Engineer: The target is YceD, the large ribosomal RNA subunit accumulation protein from Alcaligenaceae: MHGYPPHIDAIEFARREQEIVGEFNVHRFQRLLEGLPRQPDSSMVQYKLIGSRGLDGSPRLSLSVQANVVLECQRCLGDLGLDIDHQVTLELVRQESELDQDDLEDDDPDAPEKILGSPKFDVGELIEDELILEVPYVPKHEACTVDATVSAEGSADPPEAAQRPSPFAVLGQLKAKSK

The starting binder is a nanobody: QVQLVESGGGLVQAGDSLRLSCAASGRTDSTHATGWFRQALGKEREFVAVIKWAFDKTYYTDSVKGRFTISRDNAKNTVYLQMNSLKPEDTAVYYCARYRTSRGSGGYEPDAVAYWGQGTQVTVSS

In silico complex, binder last:
Amino acid sequence: MHGYPPHIDAIEFARREQEIVGEFNVHRFQRLLEGLPRQPDSSMVQYKLIGSRGLDGSPRLSLSVQANVVLECQRCLGDLGLDIDHQVTLELVRQESELDQDDLEDDDPDAPEKILGSPKFDVGELIEDELILEVPYVPKHEACTVDATVSAEGSADPPEAAQRPSPFAVLGQLKAKSK
Amino acid sequence: QVQLVESGGGLVQAGDSLRLSCAASGRTDSTHATGWFRQALGKEREFVAVIKWAFDKTYYTDSVKGRFTISRDNAKNTVYLQMNSLKPEDTAVYYCARYRTSRGSGGYEPDAVAYWGQGTQVTVSS
């Protein structure tokens, strides 16, 4: 069991089919928490990373991440807990030129995305990026009734502030486009 | 690349049990999420259950919690849905689904699915 994830030689990790499992305090993630409410002091991120090879021998990383992140509801401005349980598989390439070899005309609906495999691959940065992608662009309670409490004719929706993009809002929008 | 074949559907009475199977062929590995959706006549396809590769974590839609159990057998490349205490509202075509492993594909909506099975009919008479 690891704490905060180590740097790894990503392609070697995949070639050797290695595994790391760990957990650490969410407060290690400054980009994720930017603009969010205060998180509980004991809030943890849990992860599992495995290396594997595809049937074609290509090196791969598969990541599972679990976290509870407190967000601000954009309807009522109160705290909103988001339970994240996310999985991704990525194919590692050795050179940036191989990233361009993805043919967008490929009909495989689950071809793994390619990322550059580095000898000092930052697993923590990968985990943080994946968590940021899971934060919705406009977080809202499913059954929030507070919008009606300001006044009979008052508006609780400040339009200009709600449109200011945060790192999470931008990544959430990209997730919506991946359909 | 991946083909999913469901089996185990049929006509049963309320209170009965059925076990659905989803066998995967083609390019299969253990680092994916597989689940079940269902579509009743005239309705949209809805999420039922999913099992994920890490720690075999499972999620269920509220209407089936405590009655349905999803499981998998990696040696057989097969995912199961054990359906107990069946109700007429469970009547639907049940589809096996393998989720995309791409970035930004969170959630359990149909849009996150890379491969669908052909479907198997479950009919629960009262």

How does it sit?

Analyst: Every structure and binding effect here is inferred by computation, and none is measured. Numbering runs sequentially along each chain, without an antibody scheme.

In CDR1, binder Asp29 forms a salt bridge with target Arg60. In CDR2, Trp53 and Phe55 lie against the target's strands, while Lys52, Lys57 and Tyr59 surround target Asp85. In CDR3, Thr101 hydrogen-bonds to target Thr89 and Asp110, and Arg103 pairs with target Glu130 on a helix.

Engineer: What's the binding outcome of p.Phe55Tyr + p.Tyr59Arg + p.Ala114Val?

Analyst: A large predicted reduction, with no reliable pose. Binder Phe55 originally rests on target Val21 and Lys48, Tyr59 hydrogen-bonds to target Asp85, and CDR3's Ala114 touches target Asp110. Arginine could in principle suit Asp85, but three simultaneous swaps leave the cause open.

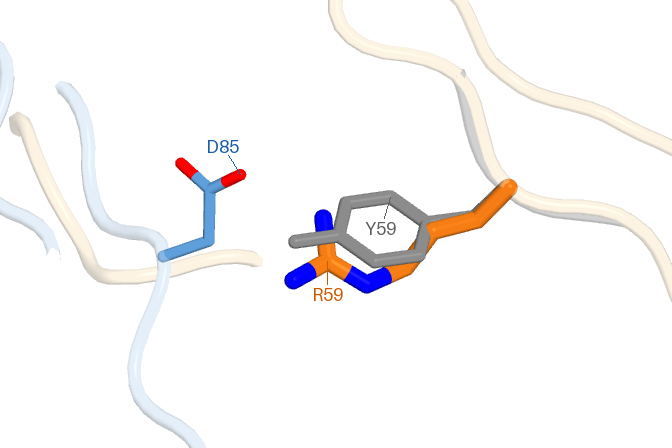
The p.Tyr59Arg swap near target Asp85, overlaid on the earlier pose, with the old side chain gray, the new one orange and target residues blue. Dashes in these pictures mark polar contacts in a single prediction; the discussion ignores those that don't recur across predictions.

Engineer: Does p.Phe55Tyr + p.Tyr59Gln bind more tightly than the best design so far?

Analyst: No, predicted binding is far weaker, and the placement is uncertain. A hydroxyl at binder position 55 may fit poorly beside target Val21, or glutamine may fail to replace the ring against target Asp85. Both candidates change both positions, so their effects can't be separated.

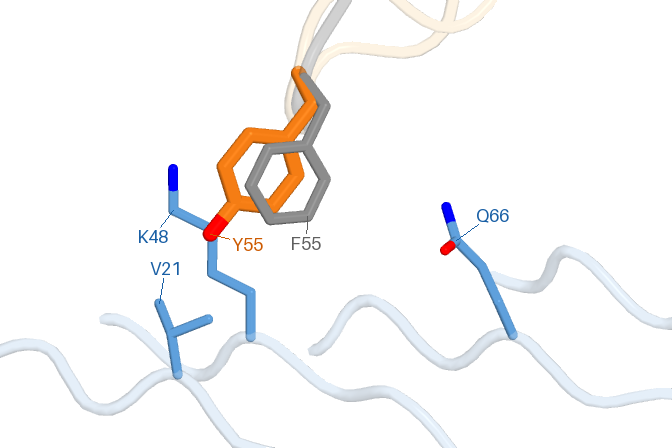
The p.Phe55Tyr swap, overlaid on the earlier pose near target Val21, Lys48 and Gln66.

Engineer: Describe the change in predicted affinity from p.Phe55Glu + p.Ser105His.

Analyst: It falls steeply, and no dependable complex emerges. Binder Ser105, in CDR3, has no stable contact to lose. Glutamate might attract target Lys48, but it gives up the ring's nonpolar packing. That is a plausible cause, though histidine may contribute.

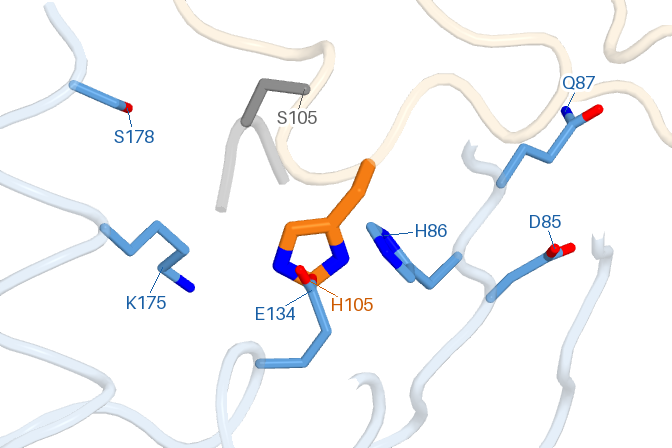
The p.Ser105His swap, overlaid on the earlier pose near target His86, Gln87, Glu134 and Lys175.

Engineer: What comes of p.Thr101Asp + p.Ser105Arg + p.Gly106Arg?

Analyst: A large reduction in predicted binding, without a trustworthy pose. Aspartate replaces the binder threonine that hydrogen-bonds to target Asp110, so repulsion is possible. The arginines also add bulk and charge where the loop makes little contact, and either could matter.

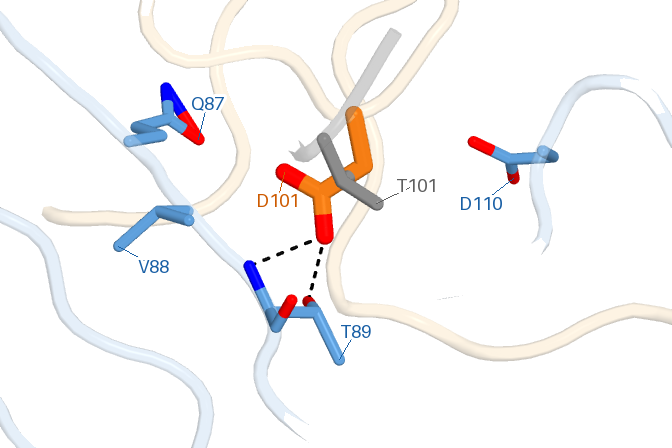
The p.Thr101Asp swap with target Gln87, Val88, Thr89 and Asp110.

Engineer: Does p.Ser105Val alone tighten binding?

Analyst: No, predicted binding is essentially unchanged. The valine only grazes target Lys175. The pose shifts: binder Arg27 gains a salt bridge with target Asp108, while binder Thr31 loses its hold on target Ser62. Such exchanges may cancel out, and the serine stays.

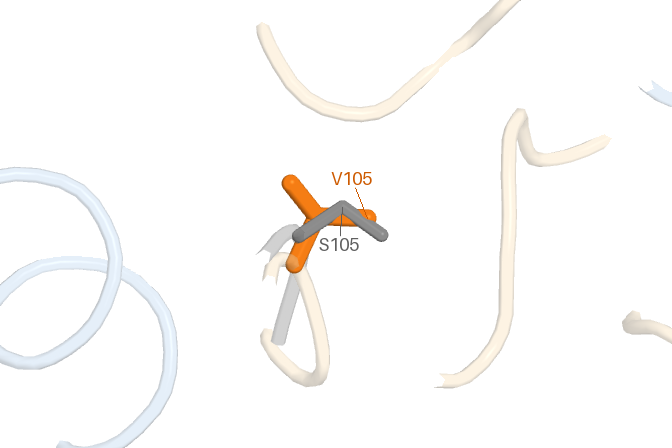
The p.Ser105Val swap, with the old binder overlaid on the new pose and no target residue near enough to draw.

Engineer: How does predicted affinity respond to p.Trp53Tyr?

Analyst: It drops sharply, and the binder has no convincing placement. Its tryptophan spans target Lys48, Ile50, Ser62, Leu63 and Ser64, and hydrogen-bonds to Gln87. Tyrosine's smaller ring probably can't cover that surface with the same bonding geometry. This time the loss traces to one swap.

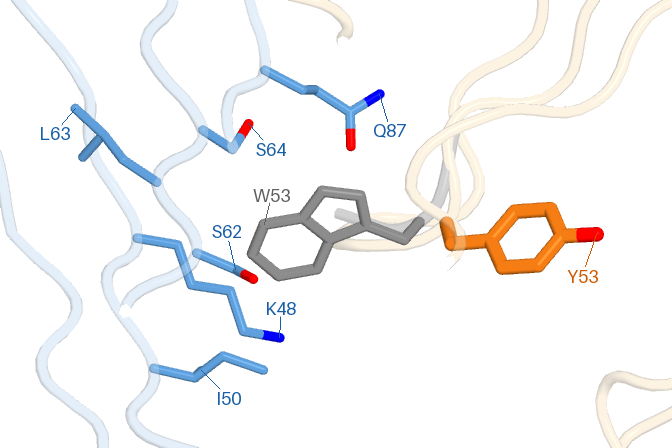
The p.Trp53Tyr swap, overlaid on the earlier pose among target Lys48, Ile50, Ser62, Leu63, Ser64 and Gln87.

Engineer: What's the outcome of p.Phe55Gly + p.Tyr99Phe + p.Ser102Ala?

Analyst: A large predicted reduction, again with an unresolved pose. Binder Tyr99 and Ser102, in CDR3, only brush the target around Asp110. Glycine removes the whole side chain that rests on target Val21 and Lys48, making it the likeliest cause, though it isn't isolated.

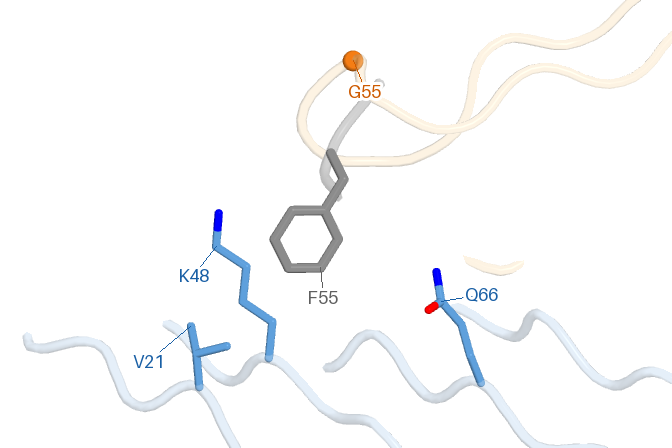
The p.Phe55Gly swap, overlaid on the earlier pose near target Val21, Lys48 and Gln66.

Engineer: Does p.Thr101Arg + p.Gly104Asn + p.Tyr108Glu bind more tightly?

Analyst: Yes, it is predicted to, and it becomes the best design so far. Binder Arg101 keeps the backbone bonds to target Thr89 and Asp110 and adds a salt bridge with Asp110, despite lying near the like-charged target Arg60. Binder Asn104 hardly meets the target, and Glu108 makes no lasting contact.

Elsewhere, binder His32 gains a hydrogen bond to target Asp110 and Phe55 reaches target Tyr47, while binder Lys57 loses its salt bridge with target Asp85. The added bonds to Asp110 may help, but the credit belongs to the three swaps together.

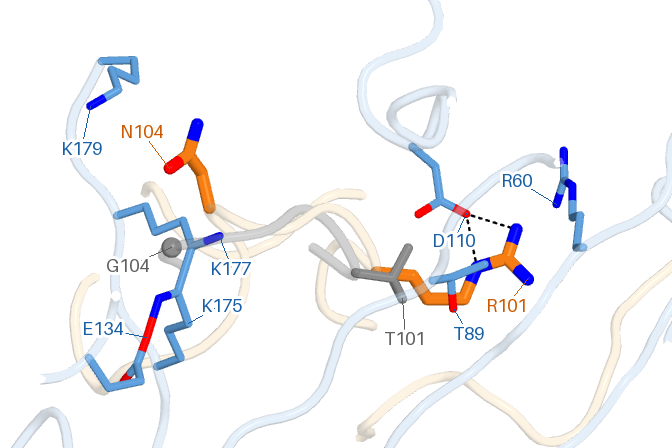
The p.Thr101Arg and p.Gly104Asn swaps with target residues including Arg60, Thr89, Asp110 and Lys175.

Engineer: On that design, what does p.Phe55Ile + p.Asn104Glu + p.Ser105Gln do to predicted affinity?

Analyst: It falls a long way, leaving no credible pose. Binder positions 104 and 105 touch the target only lightly, whereas Phe55 now lies against target Val21, Tyr47 and Lys48. Isoleucine is hydrophobic but branched, so it may not replace a flat ring. The other swaps could also be responsible.

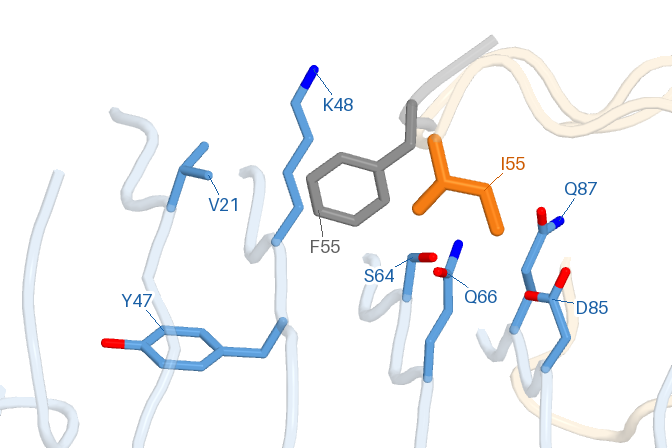
The p.Phe55Ile swap, overlaid on the earlier pose near target residues including Val21, Tyr47 and Lys48.

Engineer: What's the binding outcome of p.Gly107Tyr?

Analyst: No meaningful predicted shift, so it isn't adopted. Neither residue holds a contact from this CDR3 position. The pose moves, with binder Tyr115 gaining a hydrogen bond to target Asp108 and binder Phe55 slipping off target Tyr47. The extra bulk seems merely tolerated.

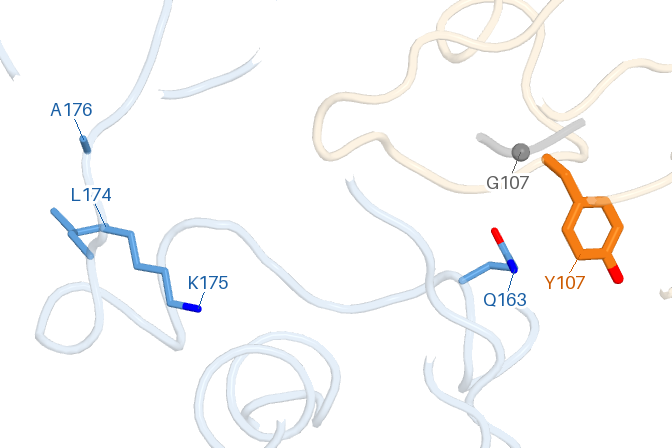
The p.Gly107Tyr swap with target Gln163, Leu174, Lys175 and Ala176.

Engineer: Does p.Glu108Val bind more tightly than the best design so far?

Analyst: No, it is predicted to bind far more weakly and can't be placed reliably. Binder Glu108 has no persistent partner on the target, so the contacts don't explain this. An effect on CDR3's shape is only a guess.

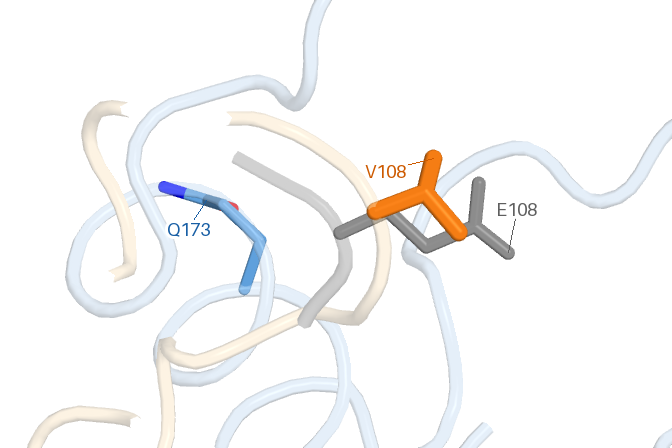
The p.Glu108Val swap with target Gln173.

Engineer: Describe the change in predicted affinity from p.Arg101Gly + p.Gly107Tyr.

Analyst: It rises, and both swaps are carried forward. Binder Gly101 gives up the salt bridge with target Asp110, but keeps backbone bonds to Thr89 and Asp110 and puts no positive charge near target Arg60. The pose shifts, and binder Ser102 gains backbone bonds to target Thr89 and Asp110 too.

Tyr107 still has no steady contact and changes little alone, which points to the glycine, at least in this pairing. Its flexibility may let the loop settle against the target's strand, making the salt bridge dispensable.

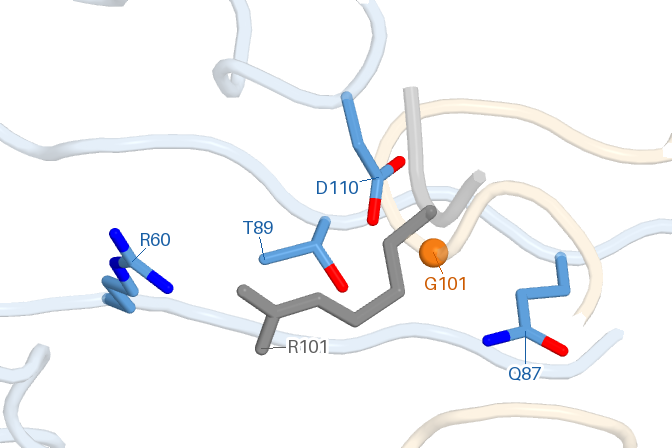
The p.Arg101Gly swap with target Arg60, Gln87, Thr89 and Asp110.

Engineer: What follows from p.Ser102Gln + p.Tyr115Asp?

Analyst: A large predicted reduction, with the pose left in doubt. Binder Ser102 now bonds to target Asp110 through both side chain and backbone, and glutamine may be too long for that spot. Binder Tyr115 only skims target Asp108, but aspartate there brings negative charge toward an acidic loop. Either could hurt.

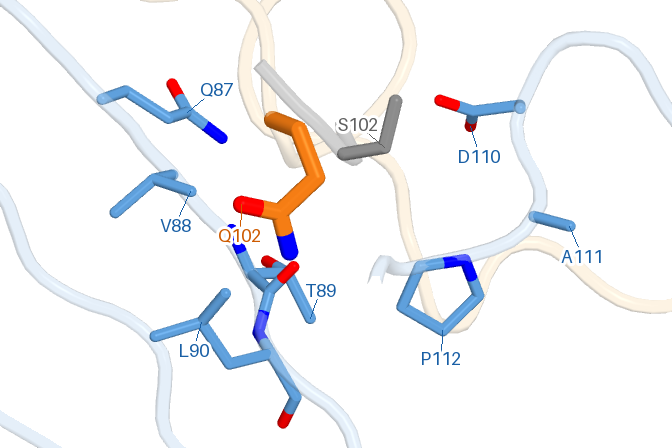
The p.Ser102Gln swap, overlaid on the earlier pose near target residues including Val88, Thr89 and Asp110.

Engineer: Does p.Arg100Tyr tighten binding?

Analyst: Yes, predicted binding is tighter, and this becomes the best design so far. Binder Arg100, in CDR3, hydrogen-bonds to the backbone of target Pro109, whereas tyrosine lies against both Pro109 and Asp110. Aromatic rings often stack well on proline, which may explain the gain even though binder Trp53 loses its packing on target Gln87.

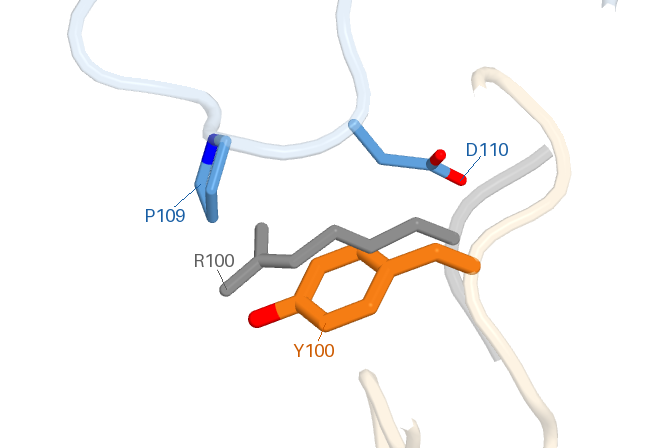
The p.Arg100Tyr swap with target Pro109 and Asp110.

Engineer: How does predicted affinity change with p.Asp29Asn?

Analyst: It falls heavily, and no pose is well supported. Asparagine is nearly the same size as aspartate but is neutral, so it can't form the salt bridge with target Arg60. That suggests the charge itself matters.

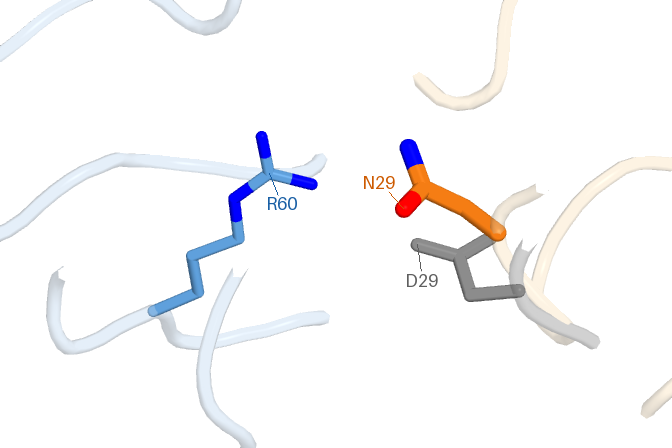
The p.Asp29Asn swap, overlaid on the earlier pose beside target Arg60.

Engineer: Which design is best overall?

Analyst: The one carrying p.Arg100Tyr + p.Thr101Gly + p.Gly104Asn + p.Gly107Tyr + p.Tyr108Glu relative to the start. It has a confidently modelled interface and far better predicted binding: QVQLVESGGGLVQAGDSLRLSCAASGRTDSTHATGWFRQALGKEREFVAVIKWAFDKTYYTDSVKGRFTISRDNAKNTVYLQMNSLKPEDTAVYYCARYYGSRNSGYEEPDAVAYWGQGTQVTVSS

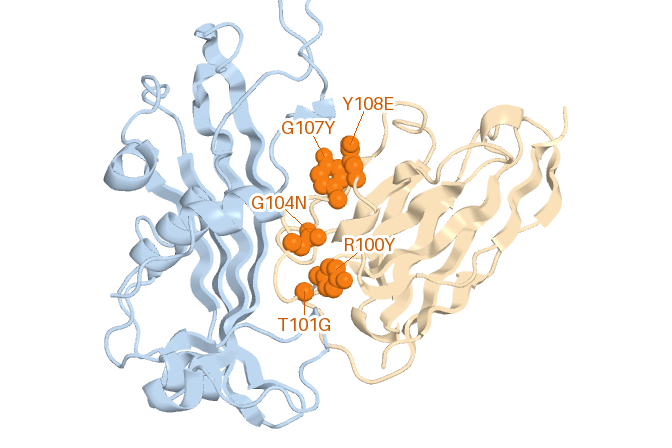
The whole final complex, with the target pale blue, the binder pale orange and side chains that differ from the start as orange spheres.

Engineer: What does this target want from a binder?

Analyst: The predictions favor a negative charge at binder position 29 facing target Arg60, and tryptophan at 53 across the target's strands. They also favor keeping Phe55 against target Val21, Tyr47 and Lys48, and Tyr59 at target Asp85, although neither is ever changed alone. Binder Lys52 pairs with Asp85, and Arg103 with target Glu113 and Glu130, but their importance is untested.

In CDR3, they favor an aromatic ring at 100 against target Pro109, then small residues, Gly101 and Ser102, whose backbone bonds to target Thr89 and Asp110.

They argue against neutralizing Asp29, shrinking Trp53 or putting valine at 108, and less certainly against enlarging Ser102 or placing acidic side chains near target Asp108 and Asp110. An acidic target loop doesn't necessarily call for arginine: at binder positions 100 and 101, the favored design relies on ring packing and backbone hydrogen bonds.